# A minibinder on the helical face of an RBP11-like domain

The surface covered by the binder was largely helical, with leucine, valine and aromatic side chains lying among polar ones. It belonged to the DNA-directed RNA polymerase RBP11-like dimerisation domain-containing protein of Aphidomorpha.

Target sequence: MTELLEDDVNIGPSELDRTFVFEDEGHTLGSLLTYILESFPETDFCAYSIRHPSENKIYLRLKVKNGHTVEDVFKRGFQELNQLLNHVKKTFNKAISTYEDTKATE

Starting binder, 93 residues: SKEEKEKEEKKKALKVIGAFLLQENFGIPIDEAKEIMSKMFEDIEKSDDGEAVVEKYHQYAIKNYPAVKSPKDKALALAIFLVAYLALKEVNN

A model of the two together, with the target as the first chain:
């Protein structure tokens, strides 16, 4: 019997375990967000799946440890995703900008 | 034409930057990193699904380079390939 005994009067699976649906997304977002969420110590389980390849959707399940909520952990994961992508994007844009400046002086 | 030469120079810069990021973050030798980026760009230009190509090279990096192993390293590698692809799309538009 691994069920929490009667002392756990409010078991809220949606607060600790939720599946998010992303429309018009595929393996790229699924992999990236899963890796980020997996990197958090608060995460018990994170995985994504594509149930029907023709749907163009991903289903991402996130389970977190007691003391946290899926909403907070997911929000942090998405913020880190944006920070990571913006950092990498800034590096590429700076390189292109430097090239364009060099070309303008020729 | 001058516009085509400008596009090719920008693509060359994107490949070099992507290769530098792979070397700096994962220790991949610069010549190997340049080859990875060059092959990915070739495959993207021949494909109607650039995100599938990005995933192919992401899995290649995981398989062949031990430094790409933690979830954080895997996310960074994927971000590098993804952003390089999006930048290439911008240049081609």
């Amino acid at each position: 019997m691994t069920e929490l005994l009667e002392d756990d009067v409010n078991i809220g699976p949606s607060e600790l375990d939720r599946t998010f649906v992303f429309e018009d997304e595929g393996h790229t977002l699924g992999s990236l967000l899963t890796y980020i969420l997996e990197s958090f110590p608060e995460t018990d389980f994170c995985a994504y799946s594509i149930r029907h390849p023709s749907e163009n959707k991903i289903y991402l399940r996130l389970k977190v440890k007691n003391g946290h909520t899926v909403e907070d952990v997911f929000k942090r994961g998405f913020q880190e995703l944006n920070q990571l992508l913006n950092h990498v994007k800034k590096t590429f844009n700076k390189a292109i900008s430097t090239y364009e400046d060099t070309k303008a002086t020729e | 034409s001058k516009e085509e030469k400008e596009k090719e120079e920008k693509k060359k810069a994107l490949k070099v930057i992507g290769a530098f990021l792979l070397q700096e973050n994962f220790g991949i030798p610069i010549d190997e990193a340049k080859e990875i980026m060059s092959k990915m760009f070739e495959d993207i230009e021949k494909s109607d699904d650039g995100e599938a190509v990005v995933e192919k090279y992401h899995q290649y990096a995981i398989k062949n380079y031990p430094a790409v192993k933690s979830p954080k390293d895997k996310a960074l590698a994927l971000a590098i390939f993804l952003v390089a692809y999006l930048a290439l799309k911008e240049v081609n538009n």

The binder's fourth helix lay across target residues from T28 to S39 and from L84 to F92. Its first helix followed the target from T91 to E100, and its third reached target T28 and Y35. All structures and effects described here came from computation, with no experimental measurement. Each candidate was made from the working design, the best binder up to that point, and compared with it.

## L to V at position 82

Changing L to V at position 82 lowered predicted affinity. Both side chains rested against target T28 from the fourth helix, but the shorter, branched valine may have covered it less well.

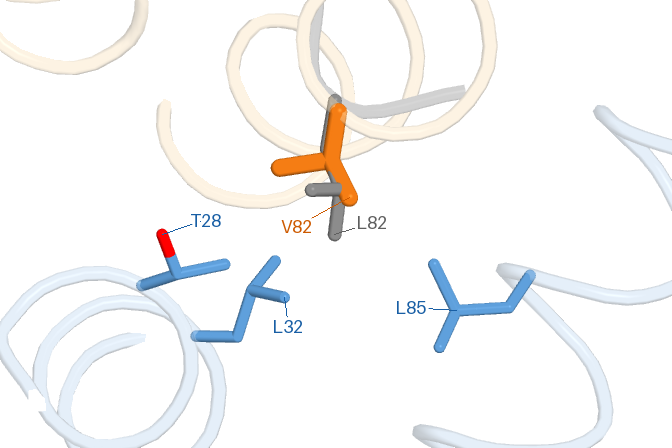
L to V at position 82, with the old side chain gray, the new one orange, and target T28, L32 and L85 blue. Only one of the repeated predictions is pictured each time, with dashes for its possible hydrogen bonds; some don't hold up in repeat predictions, and the text doesn't count them.

## G to V at position 18

With G to V at position 18, in the first helix, the candidate was predicted to bind worse. Glycine had grazed target F92, whereas valine found no lasting partner. Contacts shifted elsewhere, with binder L14 leaving target I96, so the added bulk may have altered how the helices sat.

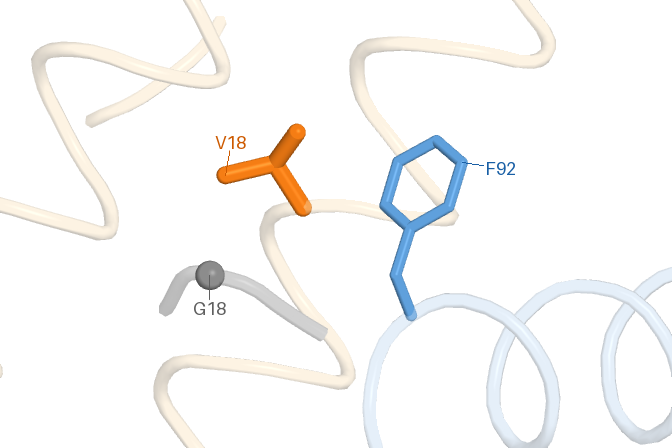
G to V at position 18, beside target F92.

## A to Y at position 79

A to Y at position 79 brought a large predicted loss. Alanine, in the fourth helix, had sat against target L84; with tyrosine, the binder could not be placed reliably. The ring probably needed more room than this site offered.

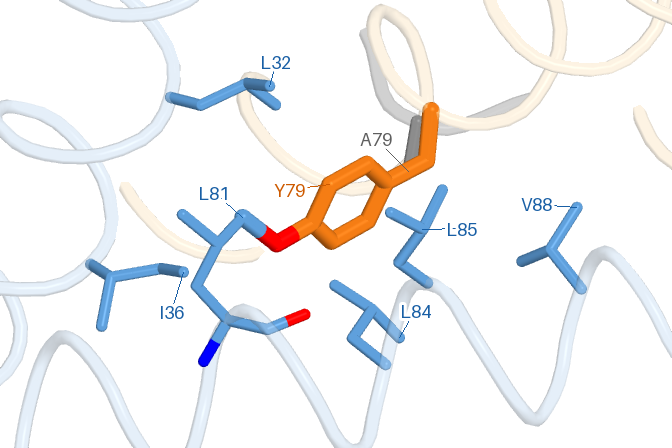
A to Y at position 79, among target residues including L32, L84 and V88.

## L to S at position 14

L to S at position 14 left predicted affinity about the same and was not kept. This first-helix leucine had touched target F92 and I96, while serine reached only F92. New contacts, including binder A87 with target F92, may have compensated.

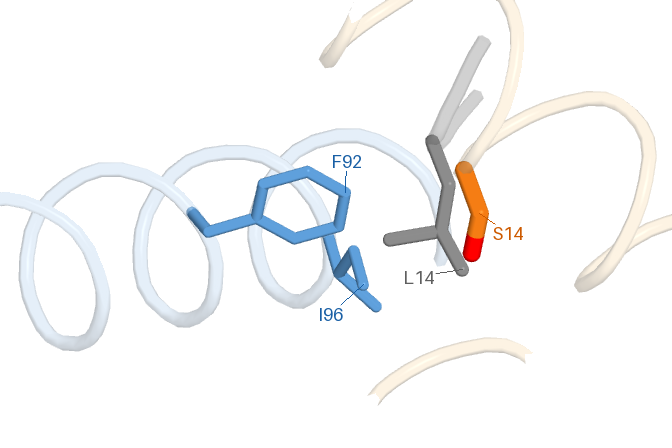
L to S at position 14, with target F92 and I96.

## L to Y at position 82

The candidate with L to Y at position 82 was predicted to bind far better and became the working design. Target T28 remained the partner, so the contacts alone did not explain the gain. A broad ring may have covered the threonine more fully, consistent with the loss on shortening to valine.

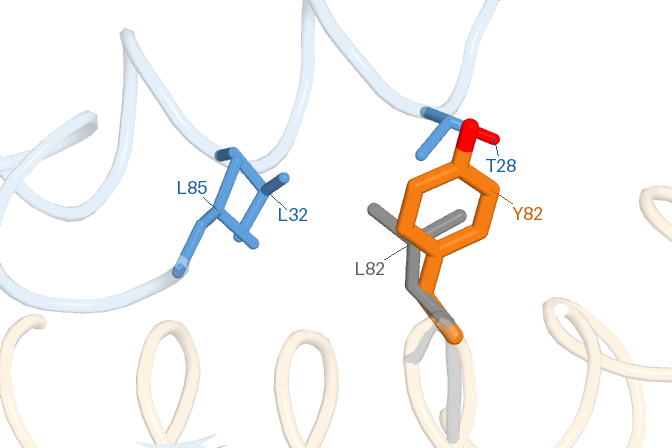
L to Y at position 82, near target T28, L32 and L85.

## L to W at position 14 and A to V at position 79

Combining L to W at position 14 with A to V at position 79 made binding far less likely, by the model. Leucine had met target F92 and I96, and alanine target L84, but no dependable arrangement now emerged. Either enlargement could have crowded the interface.

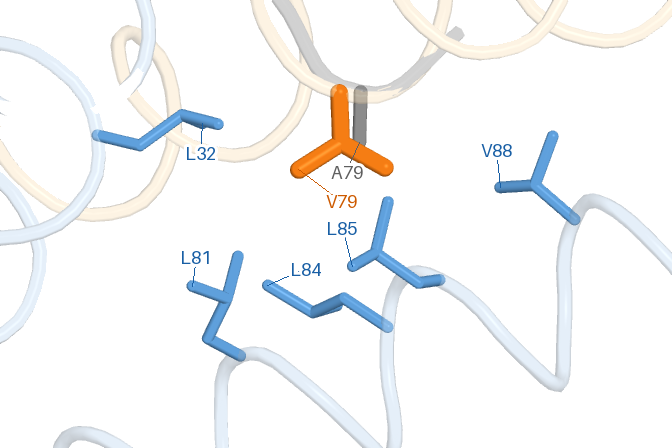
A to V at position 79, with target residues including L32, L84 and V88.

## H to N at position 58

H to N at position 58 made little difference to predicted binding and was set aside. Histidine had leaned on target Y35 from the third helix, and asparagine formed a hydrogen bond to it instead. Tyrosine offers both a ring and a hydroxyl, and the two interactions appeared roughly interchangeable.

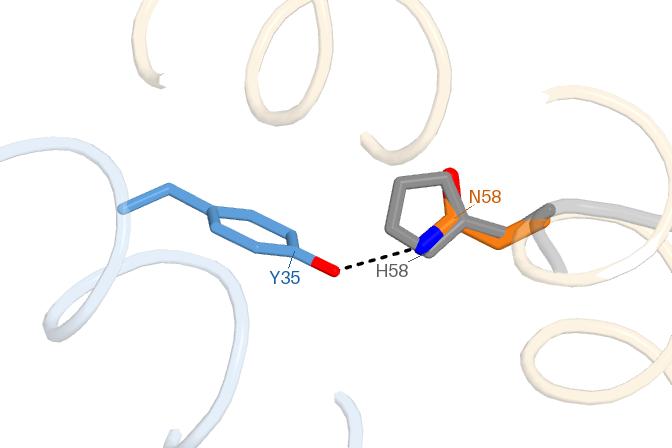
H to N at position 58, beside target Y35.

## L to A at position 14

Predicted affinity fell with L to A at position 14. Alanine lost target I96 and only brushed F92, while binder E9 parted from target Y99. Reduced packing was at most a partial explanation, since the small serine had been tolerated in the starting binder.

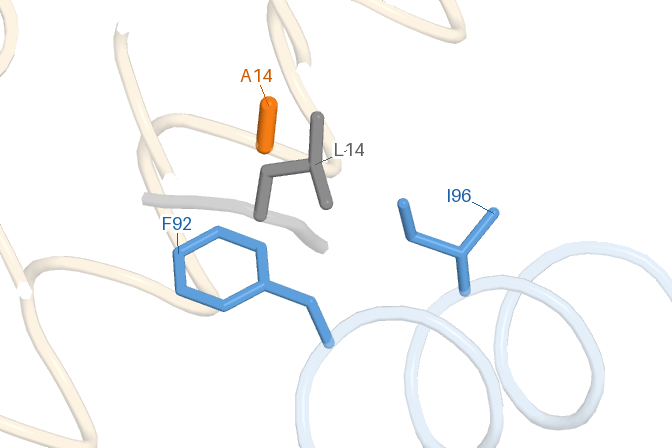
L to A at position 14, with target F92 and I96.

## I to A at position 17

I to A at position 17 gave a predicted gain and joined Y82 in the working design. Isoleucine had touched target T91, F92 and A95; alanine kept only F92. However, binder L76 now met target L84, and binder I80 met target V88. Trimming the first helix may have let the fourth settle closer.

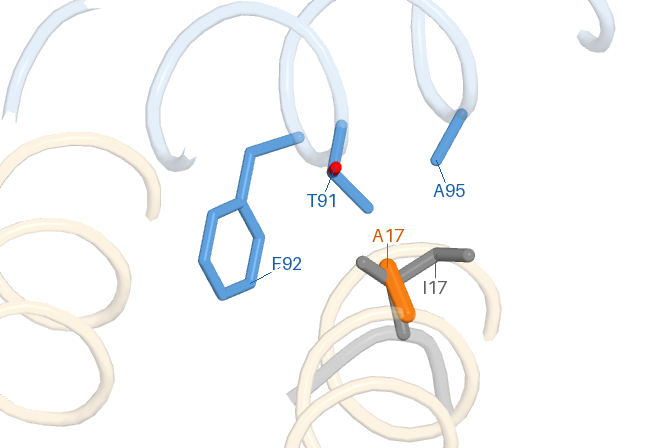
I to A at position 17, near target T91, F92 and A95.

## A to L at position 75

After A to L at position 75, predicted affinity was essentially unchanged, and alanine stayed. Leucine turned glancing contacts with target L32, Y35, I36 and L84 into full packing. Binder K10 and P71 lost contacts, however, perhaps offsetting the better coverage of this hydrophobic patch.

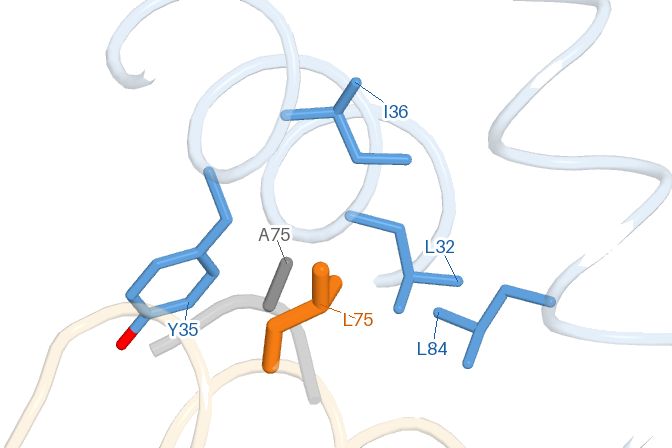
A to L at position 75, among target L32, Y35, I36 and L84.

## L to W at position 76

L to W at position 76 was predicted to be about neutral and was not adopted. Tryptophan retained leucine's contact with target L84 and added H87 and V88. Binder I80 meanwhile left target V88, and binder K72 left target S39, suggesting an even trade.

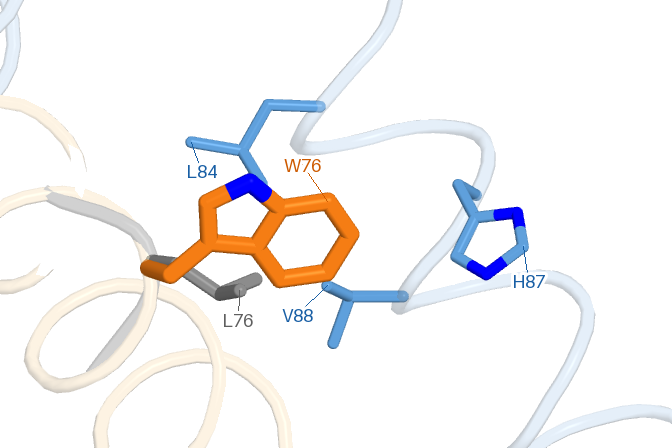
L to W at position 76, with target L84, H87 and V88.

## A to Y at position 75

With A to Y at position 75, the binder was predicted to bind far worse. Where alanine had made light contact, tyrosine pressed on target Y35, I36 and L84, and it added a hydrogen bond to target E80. Yet binder P71 lost target Y35, E38 and S39, as though the ring had lifted that end of the fourth helix.

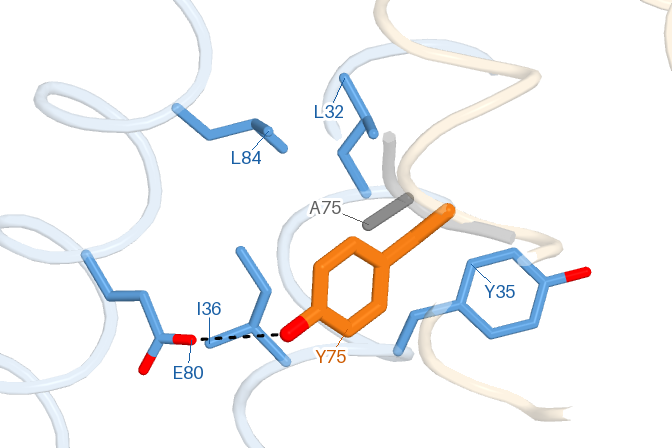
A to Y at position 75, among target L32, Y35, I36, E80 and L84.

## A to D at position 75 and V to L at position 83

Together, A to D at position 75 and V to L at position 83 caused a large predicted loss. Alanine had bordered the patch around target L32, and valine had met target V88, K89 and F92; the new complex was too uncertain to interpret. A buried charge, crowding by leucine, or both could have been responsible.

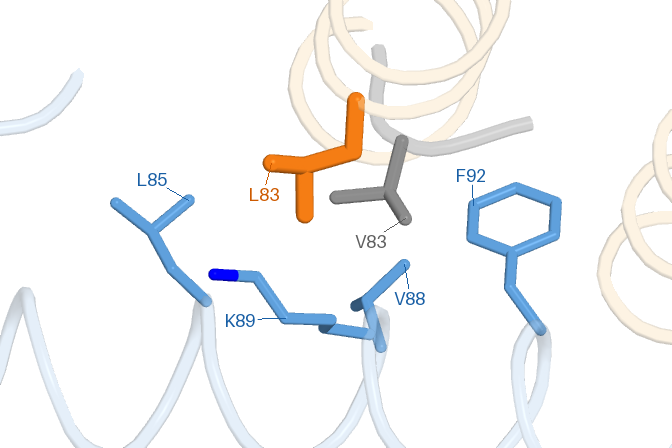
V to L at position 83, near target L85, V88, K89 and F92.

## E to R at position 6 and K to I at position 74

Predicted affinity was far lower with E to R at position 6 and K to I at position 74. Position 6 still skimmed target Y99, position 74 still lay against target Y35, and binder K72 gained a salt bridge to target E80. These contacts did not explain the loss.

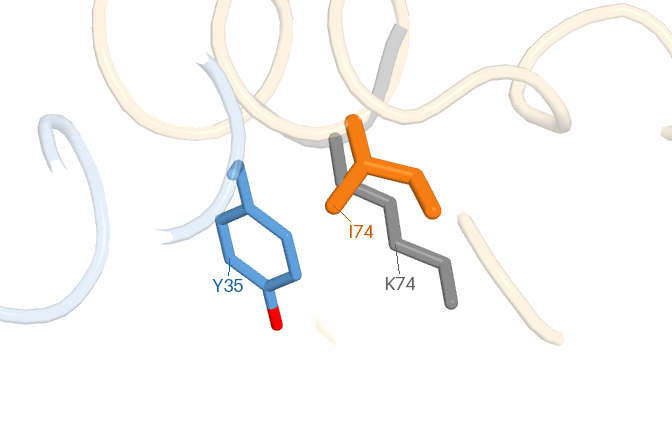
K to I at position 74, beside target Y35.

## G to V at position 18 and A to F at position 79

The candidate carrying G to V at position 18 and A to F at position 79 was much less likely to bind, by the model. The small originals had lain by target F92 and L84, respectively, and their replacements yielded no trustworthy placement. This echoed the earlier losses on enlarging either site, though their shares could not be separated.

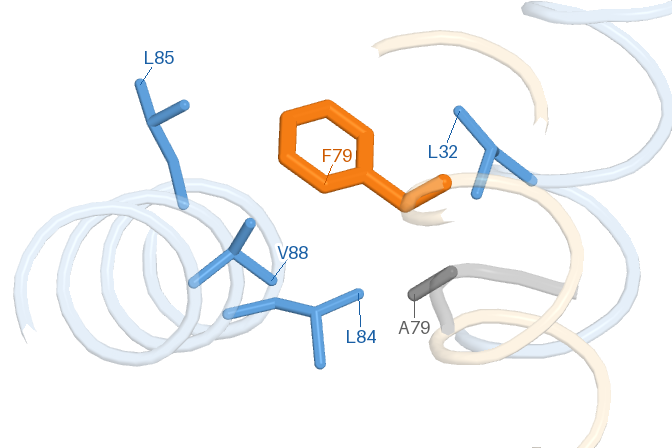
A to F at position 79, among target L32, L84, L85 and V88.

## L to F at position 76

L to F at position 76 produced no clear predicted gain or loss, so leucine remained. The ring kept target L84 and reached H87, while binder K72 lost target S39. As with tryptophan, there seemed to be room for an aromatic group but little reward.

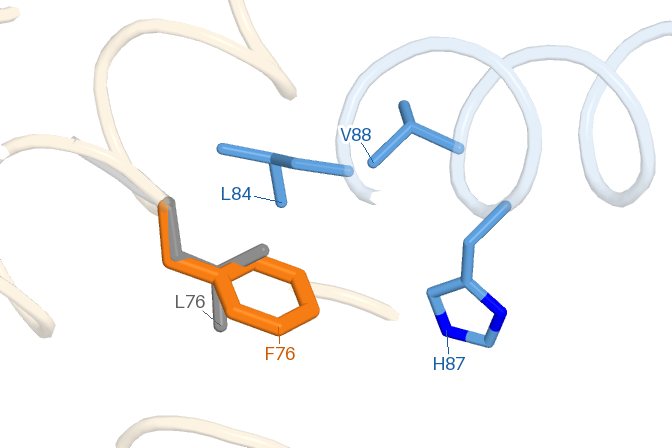
L to F at position 76, with target L84, H87 and V88.

## Q to M at position 59 and K to N at position 72

Q to M at position 59 with K to N at position 72 left predicted binding about level, and neither was retained. Methionine gave up glutamine's faint contact with target Y35. Asparagine replaced lysine's packing against target S39 with a hydrogen bond, a natural pairing for serine that brought no evident net benefit.

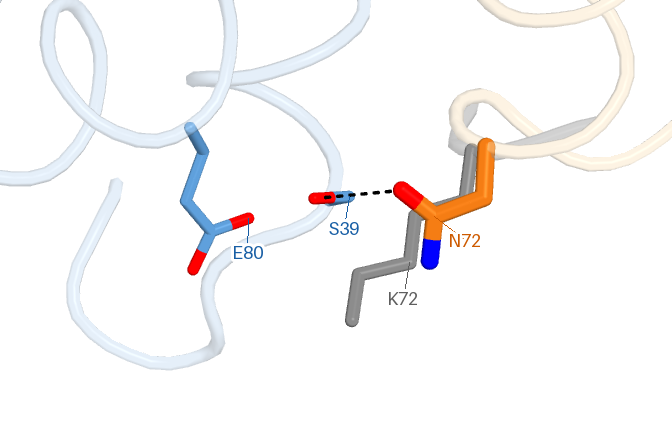
K to N at position 72, near target S39 and E80.

## V to T at position 83

The candidate with V to T at position 83 was predicted to bind about as well, and the working design stood. Threonine preserved valine's contacts with target V88, K89 and F92. Their shared branched shape may have mattered more than their difference in polarity.

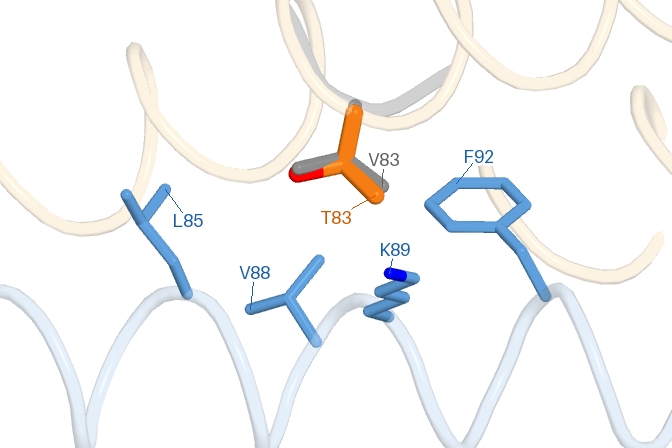
V to T at position 83, with target L85, V88, K89 and F92.

## K to E at position 12 and L to Q at position 14

K to E at position 12 and L to Q at position 14 raised predicted affinity, and both were kept. Glutamate lightly touched target Y99, where lysine had lacked a steady partner, and glutamine held target F92 but released I96. Binder A13 and V16 took over from K10 against target Y99, and binder A17 reached target A95. The first helix may have settled more favorably, but neither change could be credited alone.

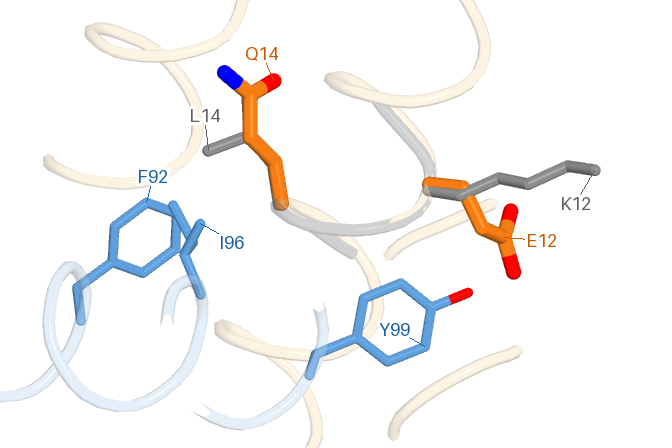
L to Q at position 14 and K to E at position 12, with the old binder overlaid on the new pose beside target F92, I96 and Y99.

## The resulting binder

The best design carried E12, Q14, A17 and Y82. It was predicted to bind far better than the starting binder, and its interface was modelled with confidence.

Final sequence: SKEEKEKEEKKEAQKVAGAFLLQENFGIPIDEAKEIMSKMFEDIEKSDDGEAVVEKYHQYAIKNYPAVKSPKDKALALAIFYVAYLALKEVNN

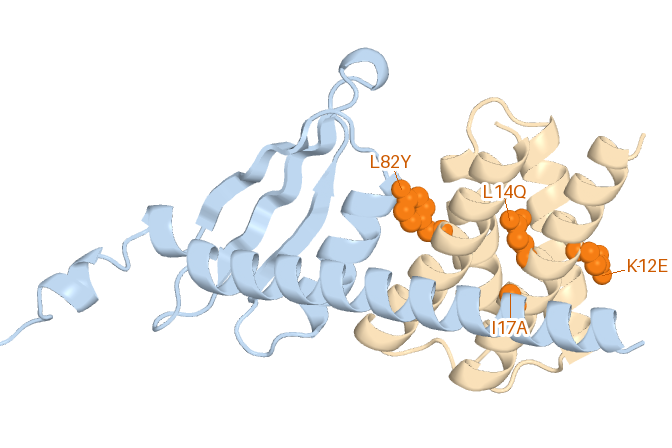
The whole final complex, with the target pale blue, the binder pale orange and the side chains that differ from the start as orange spheres.

## What this surface asked of a binder

The predictions favored a closely seated fourth helix, with tyrosine at binder position 82 against target T28, alanine at 79 against target L84 and V88, and a compact valine or threonine at 83 beside target F92. Binder L78 covered target S31 and L32, while binder P71 and K74 lay against target Y35. On the first helix, alanine was preferred to isoleucine at 17. Position 14 could be polar, and glutamine there was favored together with glutamate at 12.

The predictions argued against tyrosine at binder positions 75 or 79, valine at 18 or 82, and alanine at 14. Other enlargements at 79, aspartate at 75, leucine at 83, tryptophan at 14, arginine at 6 and isoleucine at 74 were suspect only as members of pairs. Extra contacts from leucine at 75 or aromatic rings at 76 brought no predicted advantage.